MntR is a bacterial transcriptional regulator that senses manganese. The site considered here is a largely helical surface, which an 88-residue minibinder meets with a four-stranded sheet.

Target sequence: MEDESINDSAYWREFEKNELTHSAAHYLMAIDSLREEFGYARVTDVAVKLEVSRGAASMSIAHLKKRGWVTEDPNRFLLLAEEGHAMAKIVEQNFRILSKFFTEILGSPKEIALSDACKMEHLISPETSQRLEKLIDLYDSDPKLAKALDKAQ

Starting binder: MLGENYLPVAHILQKGGGLARVIVLLRRKSELDPAARERGREKARKLIELVREAYRKYERVELVVVADGRVRVVSREEAEEILRAAAQ

Computed backbone of the complex, before any changes:
Amino acid sequence: MEDESINDSAYWREFEKNELTHSAAHYLMAIDSLREEFGYARVTDVAVKLEVSRGAASMSIAHLKKRGWVTEDPNRFLLLAEEGHAMAKIVEQNFRILSKFFTEILGSPKEIALSDACKMEHLISPETSQRLEKLIDLYDSDPKLAKALDKAQ
Amino acid sequence: MLGENYLPVAHILQKGGGLARVIVLLRRKSELDPAARERGREKARKLIELVREAYRKYERVELVVVADGRVRVVSREEAEEILRAAAQ
Repeated sequence: MEDESINDSAYWREFEKNELTHSAAHYLMAIDSLREEFGYARVTDVAVKLEVSRGAASMSIAHLKKRGWVTEDPNRFLLLAEEGHAMAKIVEQNFRILSKFFTEILGSPKEIALSDACKMEHLISPETSQRLEKLIDLYDSDPKLAKALDKAQ
Repeated sequence: MLGENYLPVAHILQKGGGLARVIVLLRRKSELDPAARERGREKARKLIELVREAYRKYERVELVVVADGRVRVVSREEAEEILRAAAQ
């Protein structure tokens, strides 16, 4: 009866080496979004956007700076390092595709779909996300397939 | 073709469960100064070797290109083509 716990322990050690947590993903996405919308991102702005204390945001951002995923621009505003930017785009794309899959194909209520997509966006591989996108594109472009899938629900 | 007008500026290697994932961030050459372009060409040469090593060491390899805000999973052939063009 110990096989599952032993396998779980070894498995979790490898996943921890992959380094992206739910919290880290949200900080990267917040910085990316603030920079795109306003041209700058401050620790306070991130804290407001994520609904956390400034102290919590400061600590998490310091960790991301130490990992080399966040840096500062010449005006000392937050900036994603290139690695952080790549990871933010991956997570953002996963979120968009999962949200669309849950709402459009599965018919999930919007609030549930967005919550689930938010929980999952940092966990799925780009391979899975890309395959889901192809399915969504086919659904959108083939009325007979869309009707058949809707009927099966 | 991405390799002709783009250069790698960063990469991330993720490993787990017999899988290696190589993520390459590409930027347009027009966004880079000459020193950054030369670093990008050198990085492209090193990434060709990294991809080869990943295929020798892991059961599965996932190659991911991030460019222009888009994320694409690419084949080994496409990745090597992009990187070789960038290395020139």

All structures and effects on binding are computed, and none has been tested experimentally. The starting binder serves as the current lead until a design outranks it.

The first design combines A10L, R21Q, L25M and R72K. The binder's Ala10 rests against the target's Glu82 and Glu83, Arg21 against Ser125 and Pro126, and Leu25 against Glu82 and Ala86; Arg72 grazes Gln130. This variant's affinity is estimated to be far lower than the current lead's. It cannot be placed reliably, though leucine may crowd the space that suits alanine.

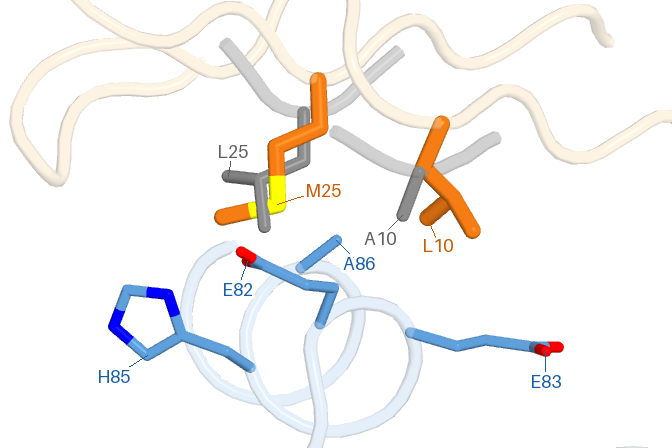
L25M and A10L near Glu82, Glu83, His85 and Ala86, with old side chains gray, new ones orange and target residues blue. These views use one predicted model apiece and draw its polar contacts as dashes; the description keeps to bonds found in a majority of the models.

Next come E62H, R70T, V71W and V73N. The binder's Glu62 hydrogen-bonds to the backbone of the target's Glu127, and Arg70 brushes Gln93 and Glu133. Val71 lies against Lys89, Ile90 and Gln93, and Val73 against Pro126 and Gln130; their backbones hydrogen-bond to Gln93 and Gln130 respectively. With these edits, the predicted interaction is severely undermined. No dependable pose emerges, perhaps because tryptophan and asparagine replace compact, strand-favoring valines poorly.

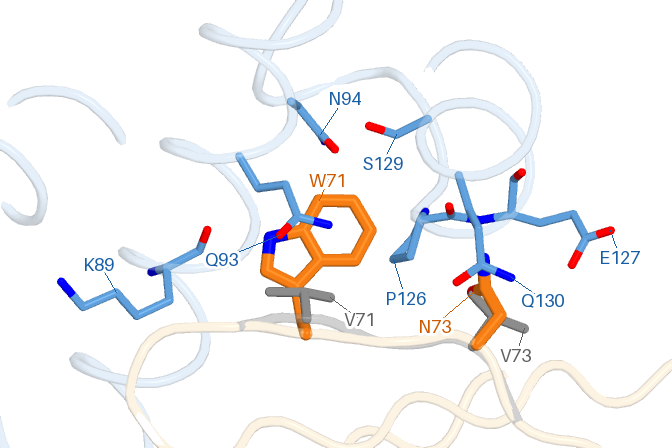
V71W and V73N overlaid on the earlier pose, near the target's Lys89, Gln93, Pro126 and Gln130.

Q14L, K15E and R70H alter peripheral residues: Gln14 skims the target's Asn18 and Met87, Lys15 its Glu14 and Asn18, and Arg70 its Gln93 and Glu133. The modeled interaction suffers. Leu14 reaches Asn18 and Glu19, but His70 makes no lasting contact and the binder's Val66 loses Lys89. Glu15 sits near the target's Glu14, where repulsion is plausible.

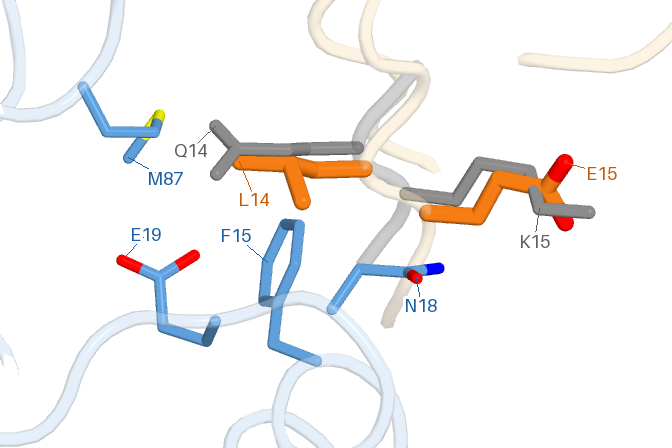
Q14L and K15E with the target's Phe15, Asn18, Glu19 and Met87.

In G16R, A36E and V73P, the binder's Gly16 starts at the fringe of the target's Glu14, Ala36 is outside the interface, and Val73 holds its backbone bond to Gln130. The expected effect on affinity is detrimental. Arg16 gains a salt bridge to Glu19, and Pro73 touches Pro126, Glu127 and Gln130, but the backbone bond disappears. Proline has no amide hydrogen to donate, which may outweigh the gains.

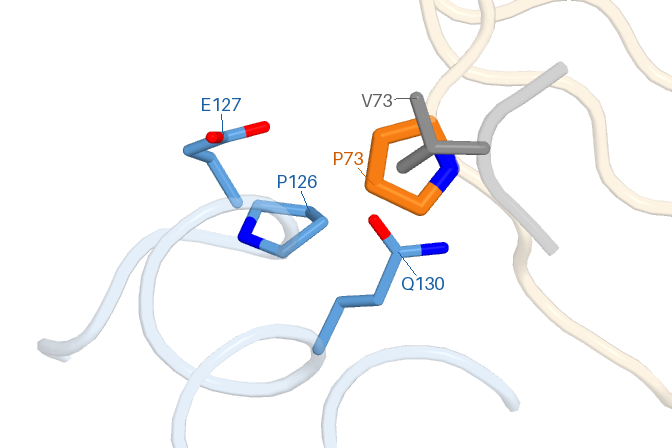
V73P beside the target's Pro126, Glu127 and Gln130.

G16R and V73P now appear with V66A and A79I. The binder's Val66 covers the target's Ala86, Lys89 and Ile90, while Ala79 has no stable contact. Predicted affinity seems far lower than the current lead's. The pose is unresolved; shrinking Val66 probably removes nonpolar contact on top of proline's cost.

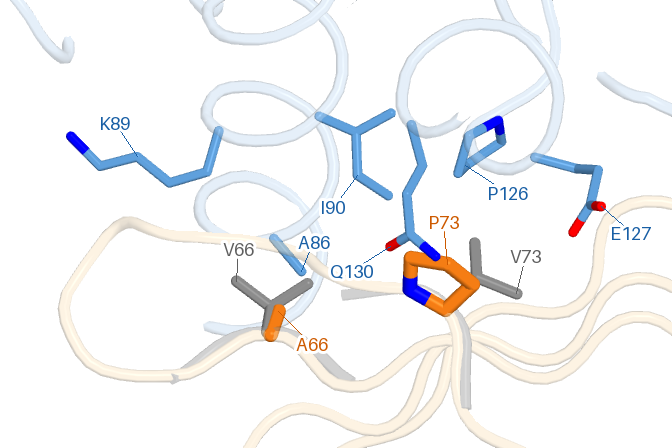
V73P and V66A overlaid on the earlier pose, near the target's Ala86, Lys89, Ile90 and Gln130.

The next design carries G16E, L25I and R70G. The binder's Leu25 contacts Glu82 and Ala86, whereas Gly16 and Arg70 are marginal. Affinity is estimated to fall below the current lead's. The binder docks differently, with Ile25 against Ala86 and Ile90 and Glu16 out of contact. Glycine at 70 may loosen the strand leading into Val71.

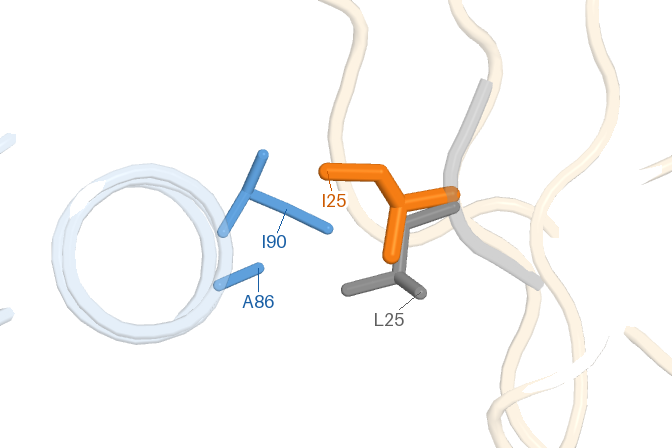
L25I near the target's Ala86 and Ile90, with the old binder overlaid on the new pose.

Consider L25Q, R27N and G69D. Beside Leu25, the binder's Arg27 forms a salt bridge with the target's Glu82, and Gly69, in a loop, just reaches Lys89. Through these edits the predicted interaction is reinforced, and this design becomes the current lead. Gln25 hydrogen-bonds to His85 and Asn27 to Glu82. Asp69 also bonds to His85 and forms a salt bridge with Lys89, despite lying near the target's Glu36. Matching these polar partners apparently outweighs losing the old salt bridge and Val66's contact with Ile90.

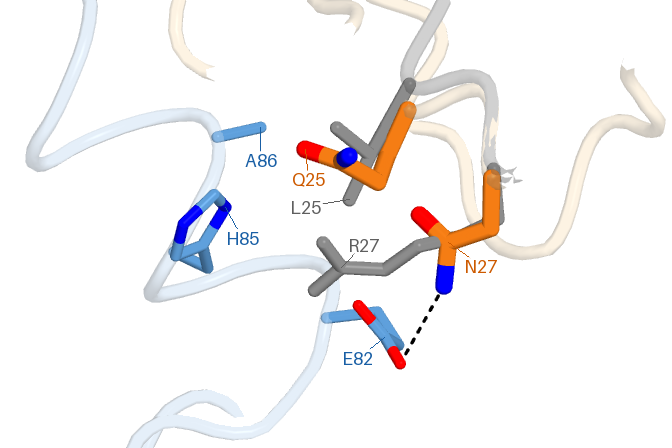
L25Q and R27N with the target's Glu82, His85 and Ala86.

On this new background come K15Y, V64W, R72V and V73S. The binder's Lys15 is free, Val64 touches Pro126, Arg72 grazes Gln130, and Val73 meets Pro126, Glu127 and Gln130. The modeled interaction suffers badly. Tyr15 reaches the target's Trp12, Arg13 and Phe15, Trp64 spreads over Ile90, Ser125 and Pro126, and Ser73 hydrogen-bonds to Glu127. Yet the binder shifts, pulling Arg21 off Ser125 and Pro126, and Gln25 off His85. The large rings may gain their contacts by displacing the sheet.

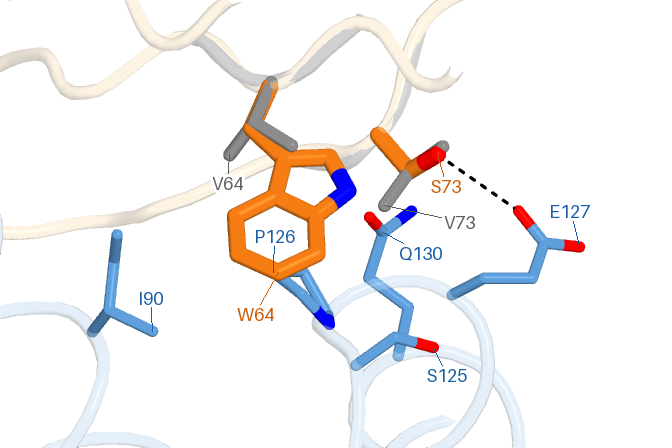
V73S and V64W near the target's Ile90, Pro126, Glu127 and Gln130, with the old binder overlaid on the new pose.

Now take I12F, G17N and R21H. The binder's Ile12 nestles against the target's Trp69, Glu83 and Met87, Gly17 is an uninvolved loop residue, and Arg21 meets Ser125 and Pro126. The expected effect on affinity is strongly detrimental. No reliable complex is found; rigid rings may fit poorly where isoleucine and flexible arginine sat.

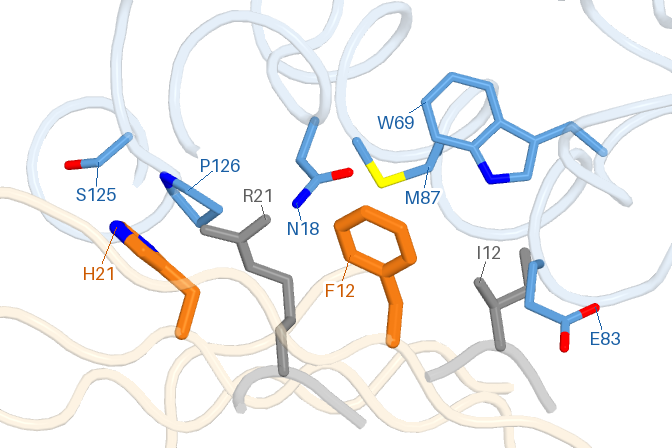
I12F and R21H with the target's Trp69, Glu83, Met87, Ser125 and Pro126.

G17Y, I23Q and V71T change that same loop glycine and two binder residues touching the target's Ile90, Ile23 and Val71. Computed affinity appears far lower than the current lead's. The placement is uncertain, but polar groups plausibly make poor neighbors for Ile90, even though threonine preserves valine's shape.

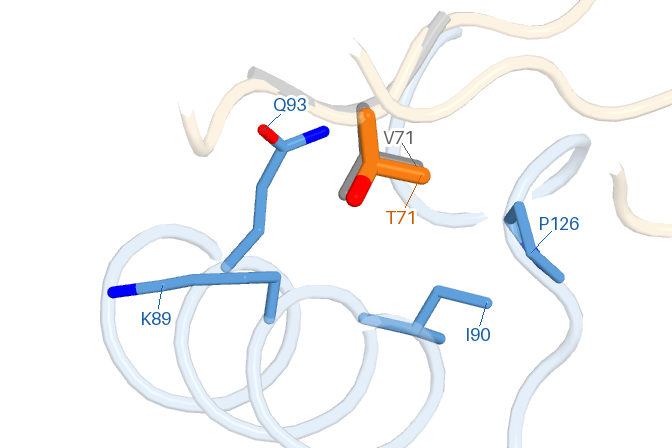
V71T overlaid on the earlier pose, near the target's Lys89, Ile90, Gln93 and Pro126.

Another design joins R21G, R70Q, V71I and V73I. The binder's Arg21 leans on Ser125 and Pro126, Arg70 brushes Gln93, and the valines supply backbone bonds to Gln93 and Gln130. Estimated affinity is far below the current lead's. Gly21 and Gln70 make no lasting contact. The isoleucines keep the valines' neighbors, but Ile71's backbone bonds to Gln130 instead of Gln93, and Ile73 loses its bond. Gln25 also releases His85, suggesting that the sheet sits slightly askew.

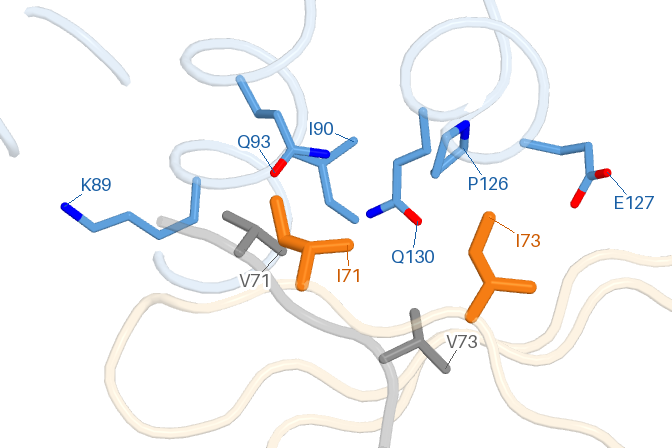
V71I and V73I with the target's Lys89, Ile90, Gln93, Pro126 and Gln130.

K15E, E62Y and V64R replace the binder's uninvolved Lys15, the Glu62 bonded to Glu127's backbone, and the Val64 resting on Pro126. These edits greatly undermine the predicted interaction, leaving no trustworthy pose. Removing the like-charge pairing with Glu127 looks attractive, but tyrosine may forfeit the hydrogen bond, and arginine may be too long for Val64's place.

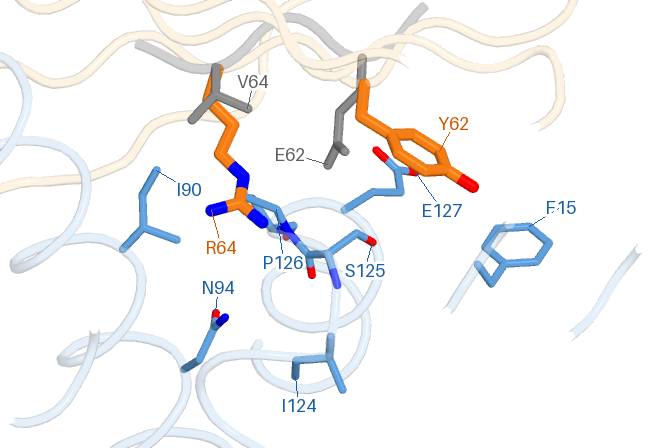
E62Y and V64R overlaid on the earlier pose, near the target's Ile90, Ser125, Pro126 and Glu127.

With D69G, R70V and V73R, the edited residues are the binder's Asp69, paired with His85 and Lys89, the marginal Arg70, and Val73, beside Pro126 and Gln130. The modeled interaction suffers heavily. In a different pose, Arg73 forms a salt bridge with Glu127, while Gly69 and Val70 only skim Gln130. The new charge pair seemingly cannot replace the anchors lost at 69 and 73.

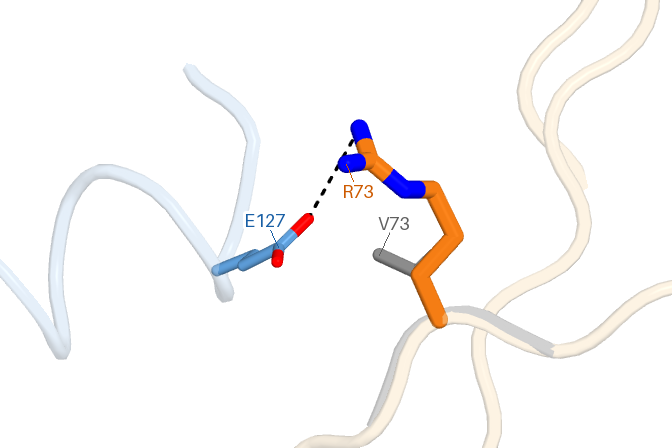
V73R beside the target's Glu127, with the old binder overlaid on the new pose.

E62W and R70P accompany V71I and V73I in the next design. The binder's Glu62 and both valines provide hydrogen bonds, while Arg70 brushes Gln93. The expected effect on affinity is sharply detrimental. No pose is convincing; proline may distort the strand while tryptophan crowds Glu127.

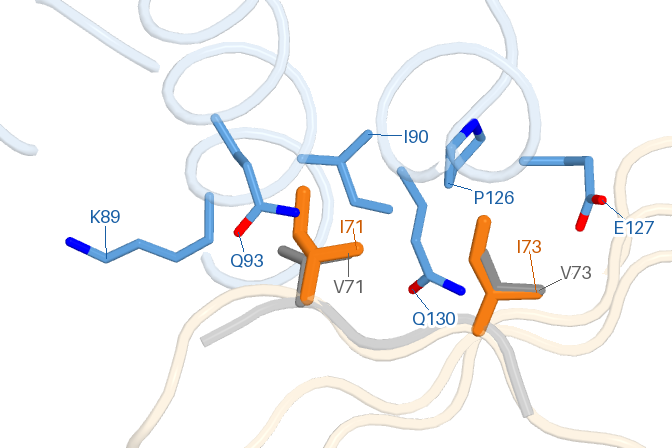
V71I and V73I overlaid on the earlier pose, near the target's Ile90, Gln93, Pro126 and Gln130.

Q25K comes with K46E, K57E and R76E. The binder's Gln25 hydrogen-bonds to His85; the other three sit on helices outside the interface. Predicted affinity appears higher than the current lead's, so this design takes over. Lys25 keeps the His85 bond, adds a salt bridge to Glu82, and lays its chain along His85 and Ala86. Val66 regains Ile90, though Asp69 releases His85 and Val73 leaves Glu127. Lysine is the likeliest contributor, but the distant charge reversals are not tested separately.

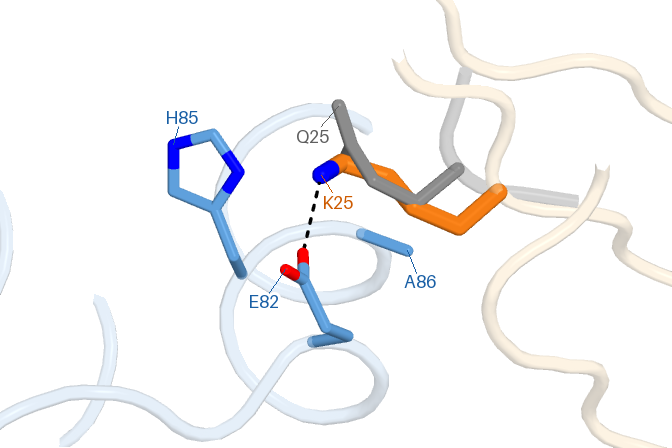
Q25K with the target's Glu82, His85 and Ala86.

Then come V9T, R21Y, N27M and V71I. The binder's Val9 touches Glu82, Asn27 hydrogen-bonds to it, Arg21 meets Pro126, and Val71 contacts Lys89, Ile90 and Gln93. Affinity is estimated to be far lower than the current lead's. The complex is unresolved, so blame is uncertain, though methionine cannot reproduce asparagine's bond to Glu82.

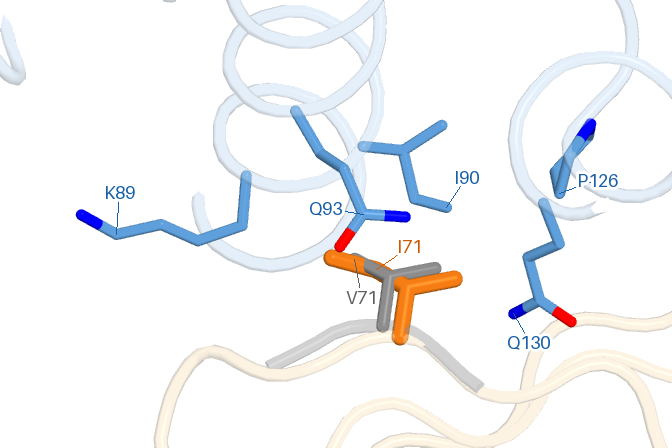
V71I with the target's Lys89, Ile90, Gln93, Pro126 and Gln130.

The best design overall therefore carries L25K, R27N, K46E, K57E, G69D and R76E. It has a confidently modeled interface and is predicted to bind far better than the start.

Final binder: MLGENYLPVAHILQKGGGLARVIVKLNRKSELDPAARERGREKARELIELVREAYREYERVELVVVADDRVRVVSEEEAEEILRAAAQ

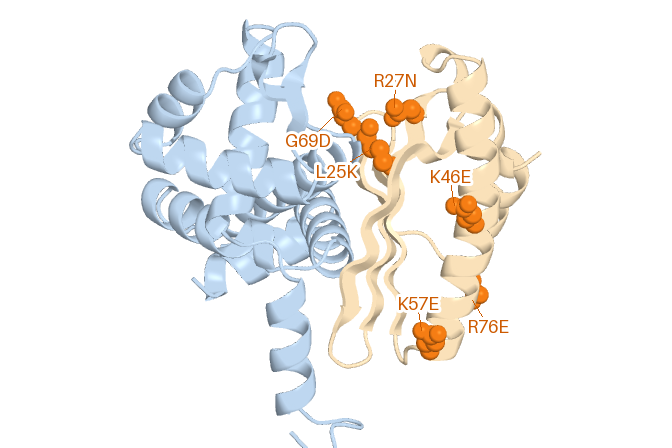
The final complex, with the target pale blue, the binder pale orange and side chains that differ from the start as orange spheres.

For this target, the predictions favor compact nonpolar side chains across the sheet: the binder's Val9, Ala10 and Ile12 along Glu82, Glu83 and Met87; Ile23, Val66 and Val71 around Ile90; and Val64 and Val73 on Pro126. They also favor retaining Arg21, Glu62 and the backbone bonds from positions 71 and 73 to Gln93 and Gln130. The gains accompany polar matching, with lysine at 25 for Glu82 and His85, asparagine at 27 for Glu82, and aspartate at 69 for Lys89.

They disfavor aromatic rings at 12, 21, 62, 64 and 71, proline in the strand spanning 70 to 73, and new contacts that displace the sheet. Every design that replaces Val71 or Val73 ranks lower, even with isoleucine. Because edits always come in groups, these preferences are inferences from combinations.